The target is the bacterial small ribosomal subunit protein uS8: MNDRISDLLARLQNGIIARKETINVPVTKGNKGVLDILKREEMINGYENDPEDVTMFRVTYMYTDGEPEVSKFVRISKPGLRKYVTAKDIKPVMNGRGISIISTSQGLMSGAVAKSKKLGGELICEIW

The starting design is a helical minibinder of 63 residues: NEPALTPAEQRFSDEFLSPPIRERLAGDPARYLESILEVAEQMGEEEFREIVAGARERLERAR

Folding the sequences together gives this model.
Amino acid sequence: MNDRISDLLARLQNGIIARKETINVPVTKGNKGVLDILKREEMINGYENDPEDVTMFRVTYMYTDGEPEVSKFVRISKPGLRKYVTAKDIKPVMNGRGISIISTSQGLMSGAVAKSKKLGGELICEIW
Amino acid sequence: NEPALTPAEQRFSDEFLSPPIRERLAGDPARYLESILEVAEQMGEEEFREIVAGARERLERAR
Repeated sequence: MNDRISDLLARLQNGIIARKETINVPVTKGNKGVLDILKREEMINGYENDPEDVTMFRVTYMYTDGEPEVSKFVRISKPGLRKYVTAKDIKPVMNGRGISIISTSQGLMSGAVAKSKKLGGELICEIW
Repeated sequence: NEPALTPAEQRFSDEFLSPPIRERLAGDPARYLESILEVAEQMGEEEFREIVAGARERLERAR
């Protein structure tokens, strides 16, 4: 799971650096969870199965006036050094301009959603 | 003739296959089940192991 999330974040970051309109990422439970959060936060335009390869999602970035809505994808918790937070200790990312993603007992969710539900968990990544 | 999707396969499809793909596959149950199997196998999650085993067996019996 965590290796797959690291791969996802790297692919997303590389696509932004290259100014791509779309990228492909593997269909996995974790990747879908992250993409759903990004879609809800309007950080990507959306995603769908690639019509030529159902095992891949094709992710469409969101650009406004030629600039990407998201520029950084930072992995926090890693297999060699897990990071956990309590709901109380969840802090805003980039003064509220970004999000964190927390793996909770109820699944992946943004830090803001996790805090409102009083759920802590593994701090997967921060995105801005 | 191919068997209909089980409830578990339908839930998998609803979660992991986008509507355009599901619409394309709706007329071809064998290819639908093959697509579910392909995605579930690529994912490799233990929670889908029964879906993978069941779909593979049913596809082999169906021709």

The site on uS8 includes a stretch from Pro26 to Lys32, a strand carrying Tyr47, Glu48 and Asn49, and a loop from Pro51 to Thr55, with Arg4 and Phe57 nearby. All structures and outcomes here come from computation, with no affinity measured. Each trial makes a few swaps in the binder and is compared with the baseline, the best design so far.

What happens with glycine in place of Phe16, tryptophan in place of Ser18 and tyrosine in place of Glu47? The variant underperforms badly in silico. In the baseline, Phe16 rests against the target's Val27, Lys29 and Lys32, Ser18 hydrogen-bonds to target Asn49, and Glu47 forms a salt bridge with target Lys29. The variant cannot be placed reliably, so any of these disturbances could be responsible.

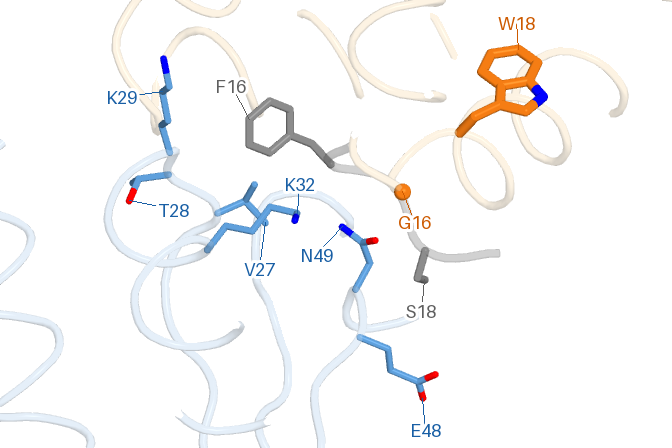
Glycine in place of Phe16 and tryptophan in place of Ser18 are overlaid on the baseline pose, with old side chains gray, new ones orange and target residues, including Val27 and Asn49, blue. Here and below, any dashes link polar atoms that lie close in one sampled model; the discussion ignores those that don't recur across predictions.

How does the binder fare with alanine in place of both Phe16 and Leu17? It underperforms by a wide margin, and no dependable complex emerges. Leu17 only grazes target Asn49 in the baseline, whereas Phe16 supplies a broad nonpolar surface. Losing the ring is the likelier cause, though the leucine could matter to the binder's own fold.

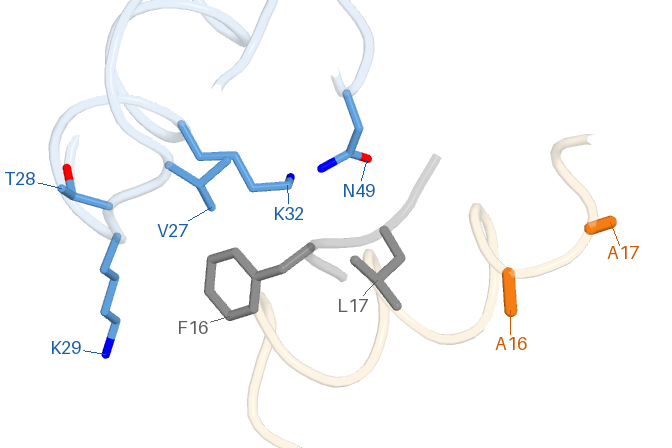
Alanines in place of Phe16 and Leu17 are overlaid on the baseline pose near target Val27, Lys29, Lys32 and Asn49.

What about phenylalanine in place of Glu15, threonine in place of Ser18 and leucine in place of Gln42? This combination falls far below the baseline in silico. Beforehand, Glu15 lies against target Lys32, Ser18 bonds to target Asn49, and Gln42 hydrogen-bonds to the backbone of target Val27. Putting greasy side chains at polar positions may be costly, but with no trustworthy placement, the contacts cannot settle it.

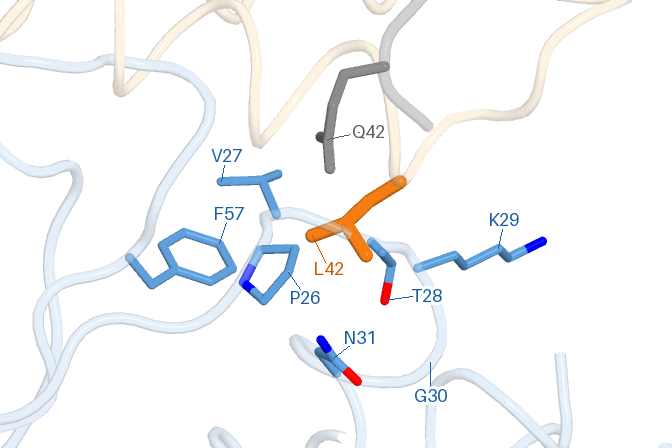
Leucine in place of Gln42 is overlaid on the baseline pose beside target Pro26, Val27 and Thr28.

How do leucine in place of Val39, tyrosine in place of Met43 and tryptophan in place of Gly44 compare? They underperform heavily, leaving the binder's position uncertain. Val39 and Met43, on the third helix, normally meet the target's Val27 and its surroundings, while Gly44 in the next loop has no lasting contact. Every swap adds bulk, so crowding is a plausible cause.

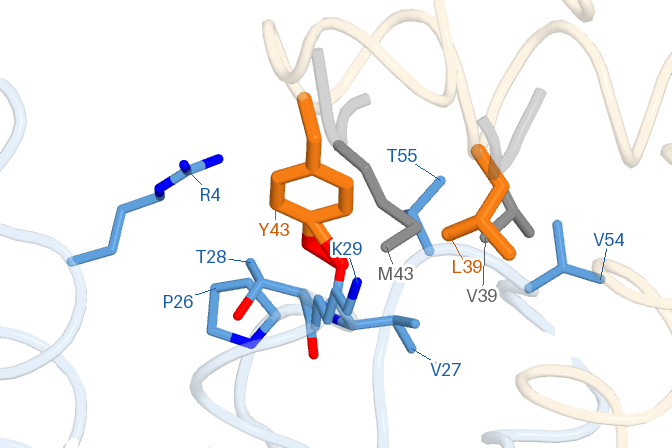
Tyrosine in place of Met43 and leucine in place of Val39 appear with target Arg4, Val27, Val54 and Thr55.

What comes of threonine in place of Ser18 with arginine in place of Glu38? The pair outperforms the start by a large margin in silico and becomes the baseline. Glu38, on the third helix, sits near the target's Asp53, and arginine turns that meeting of negative charges into a salt bridge. In the loop after the first helix, threonine keeps serine's hydrogen bonds to target Asn49 and its contact with target Glu48, while also reaching target Tyr47. Both the charge reversal and the extra methyl group may contribute.

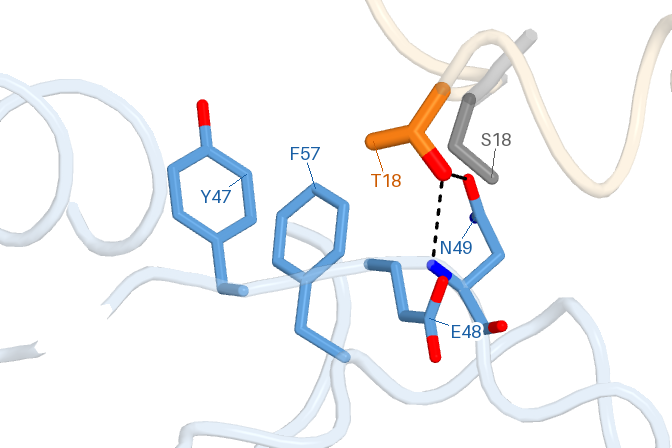
Threonine in place of Ser18 is shown with target Tyr47, Glu48, Asn49 and Phe57.

Where do tryptophan in place of Glu15 and threonine in place of Val39 leave the design? It underperforms severely, with no convincing arrangement on the target. Val39 nestles among the target's Val27, Val54 and Thr55, where threonine would bring a hydroxyl into largely nonpolar company. The bulky tryptophan beside target Lys32 could also be at fault.

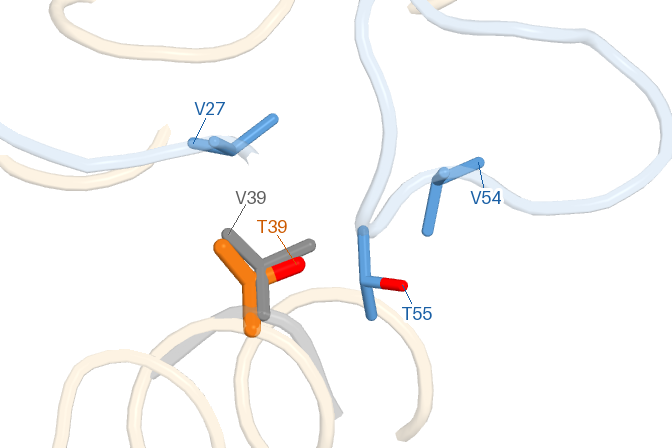
Threonine in place of Val39 is drawn with target Val27, Val54 and Thr55.

What is the effect of tyrosine in place of Pro20 and valine in place of Gln42? In silico, the variant greatly underperforms. Pro20, on the second helix, only skims target Glu48, while tyrosine leans on target Pro51. Valine still touches target Thr55 but lacks glutamine's hydrogen bond to target Val27. The binder's Phe16 also loses its contact with that valine, suggesting a disturbance that spreads beyond the swaps.

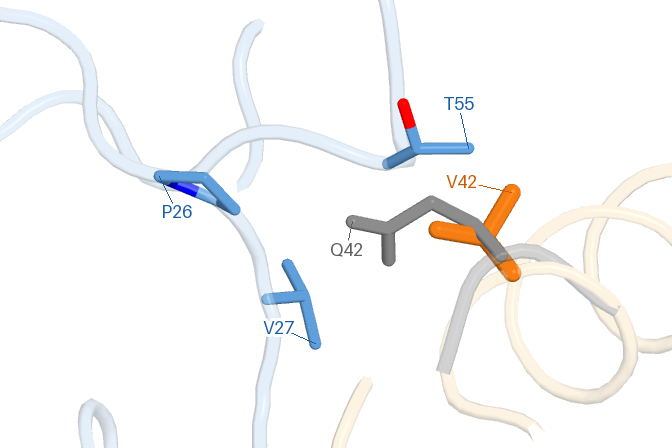
Valine in place of Gln42 appears beside target Pro26, Val27 and Thr55.

And methionine in place of Gln42 with glutamine in place of Glu45? This trial underperforms the baseline. Methionine keeps the contact with target Thr55 without the bond to target Val27. Binder position 45, in a loop, leaves target Lys29 and merely brushes target Arg4. Either loss might account for the decline.

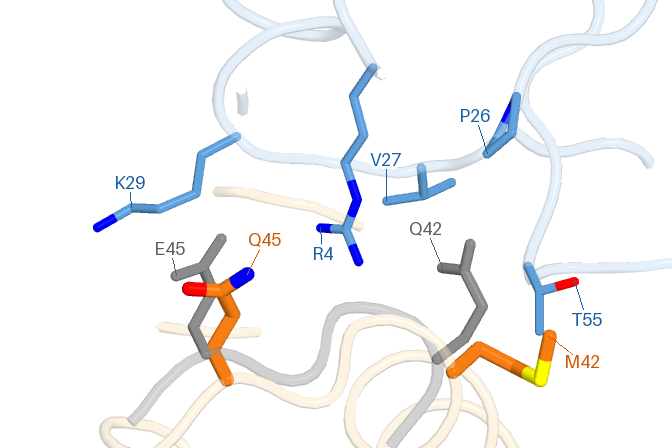
Methionine in place of Gln42 and glutamine in place of Glu45 are shown with target Arg4, Val27, Lys29 and Thr55.

What follows from isoleucine in place of Thr18, asparagine in place of Ile21 and valine in place of Met43? The design underperforms sharply in silico. Lacking a hydroxyl, isoleucine holds target Asn49 through its backbone hydrogen bond alone. Asparagine adds a bond to that residue's backbone but gives up target Val54, and the short valine keeps target Val27 while missing Thr28 and Lys29. The binder's Phe16 slips off target Val27 too, so the new bond seems poor compensation.

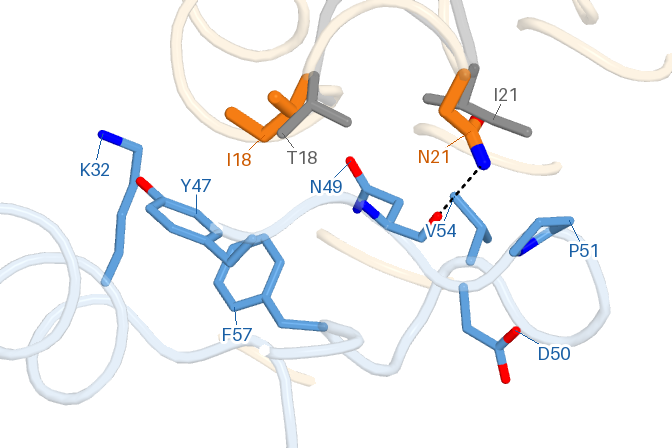
Isoleucine in place of Thr18 and asparagine in place of Ile21 appear with target Tyr47, Asn49, Pro51 and Val54.

How does tyrosine in place of both Glu15 and Gln42 do? It underperforms in silico. The first ring lies against target Lys32, as glutamate does, and the second touches target Pro26 and Thr55 but forfeits the bond to Val27. Elsewhere, binder Val39 parts from target Thr55 and binder Glu45 from target Lys29, perhaps because the interface shifts to make room.

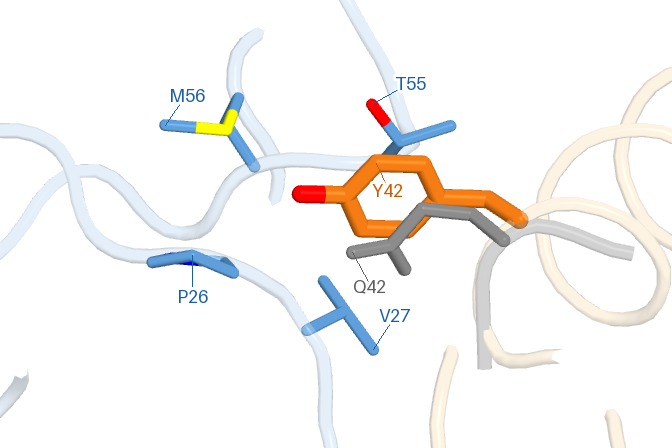
Tyrosine in place of Gln42 is drawn beside target Pro26, Val27 and Thr55.

What about tyrosine in place of Phe16, serine in place of Thr18 and alanine in place of Gln42? The baseline outperforms this variant. Tyrosine preserves phenylalanine's contacts, but serine loses target Tyr47 and alanine cannot bond to target Val27. A new salt bridge between binder Glu15 and target Lys32 apparently does not make up the difference.

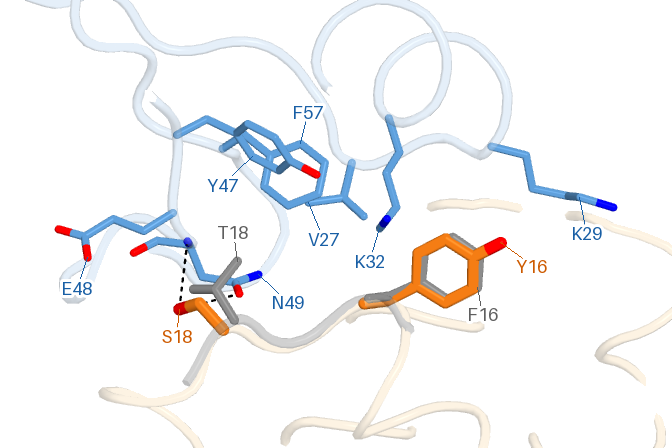
Tyrosine in place of Phe16 and serine in place of Thr18 are shown with target Val27, Lys32, Tyr47 and Asn49.

What happens with leucine in place of both Phe16 and Arg24, plus tyrosine in place of Val39? The result underperforms drastically and yields no reliable complex. Arg24 hardly reaches target Pro51 in the baseline, so suspicion falls more on the other swaps. They reshape the packing around target Val27, removing a flat ring at one position and adding a large one at another.

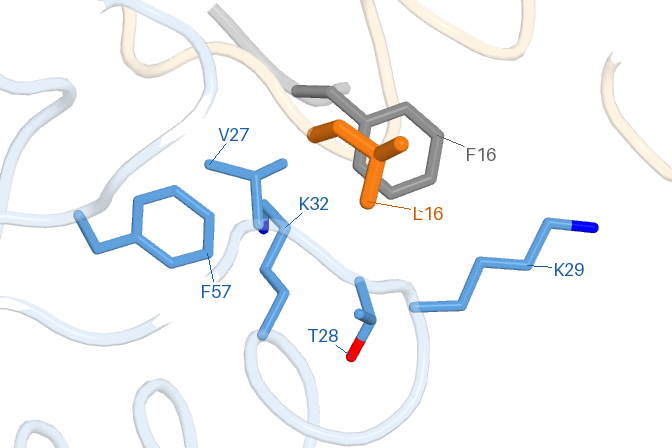
Leucine in place of Phe16 appears with target Val27, Lys29, Lys32 and Phe57.

How do leucine in place of Pro3, glutamate in place of Ala30 and tyrosine in place of Phe48 fare? Together they outperform the baseline in silico, and all three carry forward. Binder positions 3 and 30 make no persistent target contact before or after. The new tyrosine, on the fourth helix, just grazes target Lys29, while binder Glu45 loses its contact with that lysine. These contacts do not explain the gain.

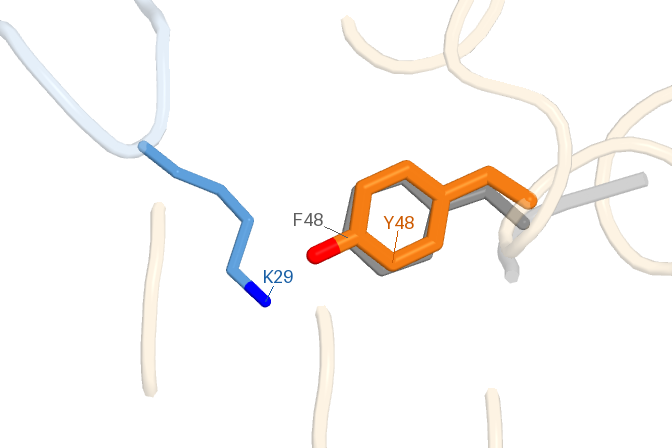
Tyrosine in place of the binder's Phe48 is shown near target Lys29.

What do arginine in place of Glu15, alanine in place of Gln42 and glutamate in place of Ala53 bring? The variant performs about level with the baseline, which stays. Arginine reaches target Lys29 as well as Lys32, and binder position 53 remains out of contact. Alanine keeps touching target Thr55 but drops the hydrogen bonds that glutamine now makes to the backbone of target Val27 and Thr55. Those bonds may be dispensable, or the other swaps may offset their loss.

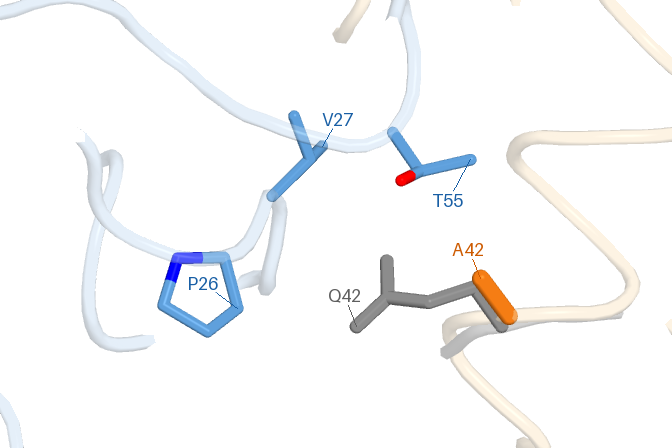
Alanine in place of Gln42 is drawn with target Pro26, Val27 and Thr55.

Where does serine in place of both Thr18 and Glu47 land? It underperforms by a long way in silico. At binder position 18, the hydrogen bonds to target Asn49 survive, but the contact with target Tyr47 goes. On the fourth helix, the short, neutral serine loses glutamate's salt bridge to target Lys29. The trial cannot separate the missing methyl group from the missing charge.

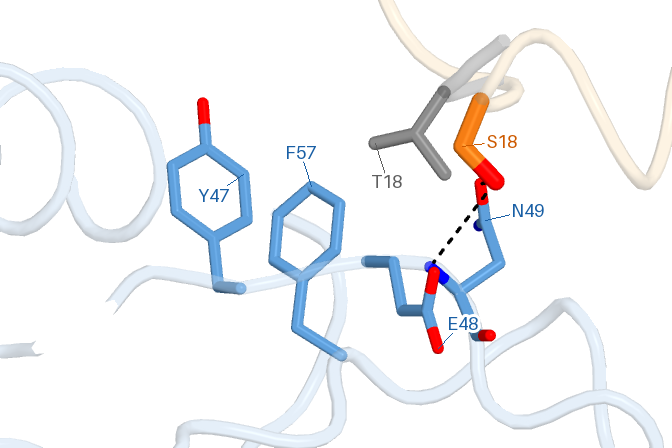
Serine in place of Thr18 appears beside target Tyr47, Glu48 and Asn49.

What results from aspartate in place of Ser35 and glycine in place of Met43? The pair underperforms the baseline. Aspartate touches target Val54 as serine does, though it brings a charge to a nonpolar neighbor. Glycine retains the backbone hydrogen bond to target Arg4 but has no side chain to cover target Val27 and Thr28. Binder Thr18 also loses target Tyr47, so reduced packing is a reasonable explanation.

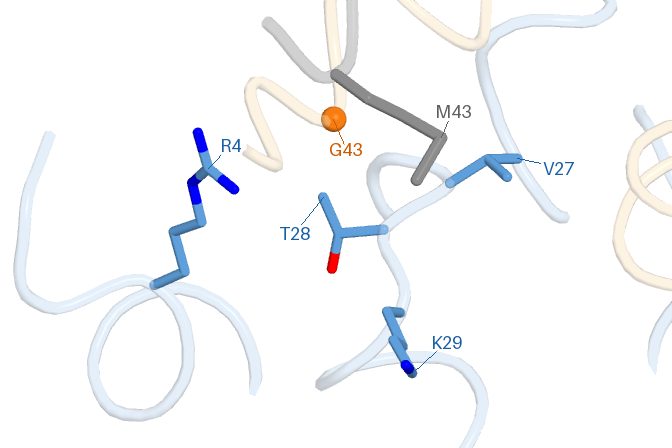
Glycine in place of Met43 is shown with target Arg4, Val27, Thr28 and Lys29.

How about glycine in place of Arg24, glutamate in place of Arg38 and valine in place of Glu45? In silico, this set underperforms. The salt bridges from Arg38 to target Asp53 and from Glu45 to target Arg4, both present in this baseline, disappear along with Arg24's faint touch on target Pro51. Binder Gln42 also loses its bond to target Thr55, and binder Met43 leaves target Val27. Lost charge pairing probably contributes, though glycine could also loosen the second helix.

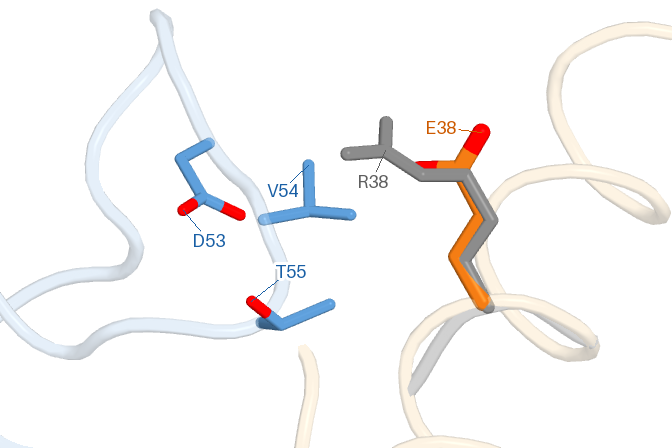
Glutamate in place of Arg38 is drawn near target Asp53, Val54 and Thr55.

What comes of methionine in place of Ile21 and glutamine in place of Glu47? The variant roughly matches the baseline in silico and is not carried forward. Methionine meets the target's Asn49 and Val54 just as isoleucine does, while glutamine reduces the salt bridge with target Lys29 to a glancing contact. That bridge therefore seems not to be essential, unless methionine compensates for it.

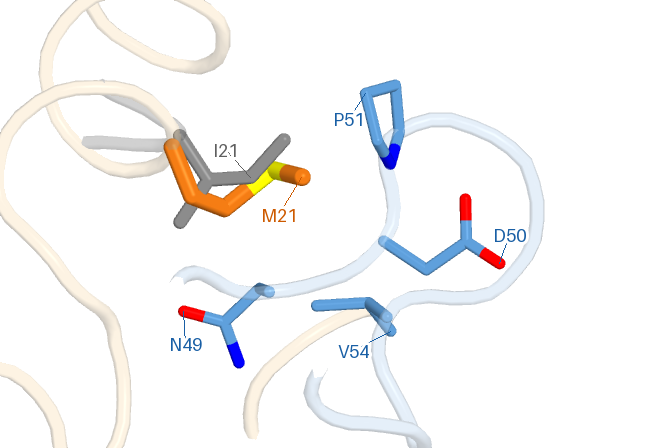
Methionine in place of Ile21 appears with target Asn49, Pro51 and Val54.

The best design of the series has leucine in place of Pro3, threonine in place of Ser18, glutamate in place of Ala30, arginine in place of Glu38 and tyrosine in place of Phe48. It far outperforms the start in silico, and its interface is predicted with confidence.

Its sequence is: NELALTPAEQRFSDEFLTPPIRERLAGDPERYLESILRVAEQMGEEEYREIVAGARERLERAR

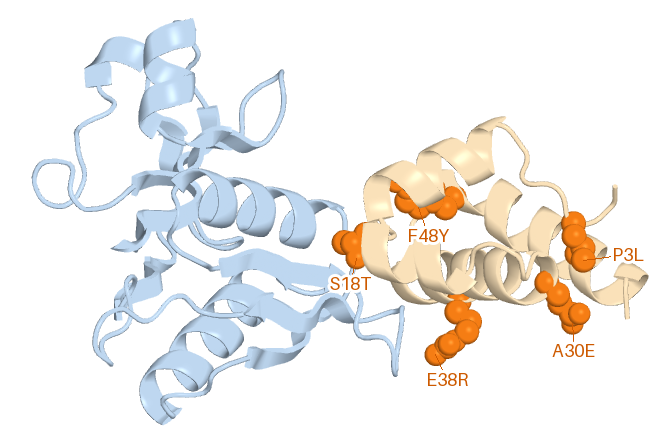
The whole final complex shows the target in pale blue and the binder in pale orange, with side chains that differ from the start as orange spheres.

For this target, the predictions favor a closely fitted nonpolar center. In the binder, that means an aromatic ring at position 16, a compact valine at 39 and a long methionine at 43, all gathered around target Val27. A hydrophobic side chain at 21, isoleucine or methionine, covers target Val54. Binder position 18 appears best served by threonine, which combines hydrogen bonds to target Asn49 with packing against target Tyr47.

Around that center, the predictions favor complementary charges, with arginine at binder position 38 facing target Asp53, and glutamates at 45 and 47 facing target Arg4 and Lys29. Glutamine at 42 adds hydrogen bonds to the target backbone, although both it and Glu47 can be replaced in some combinations without evident cost.

The predictions argue against stripping the side chains from binder positions 16 or 43, adding bulk or polarity at 39, removing the hydroxyl at 18, putting sizable hydrophobic residues at 42, and setting an acid opposite target Asp53. Because every trial combines swaps, each of these preferences is an inference from the series as a whole.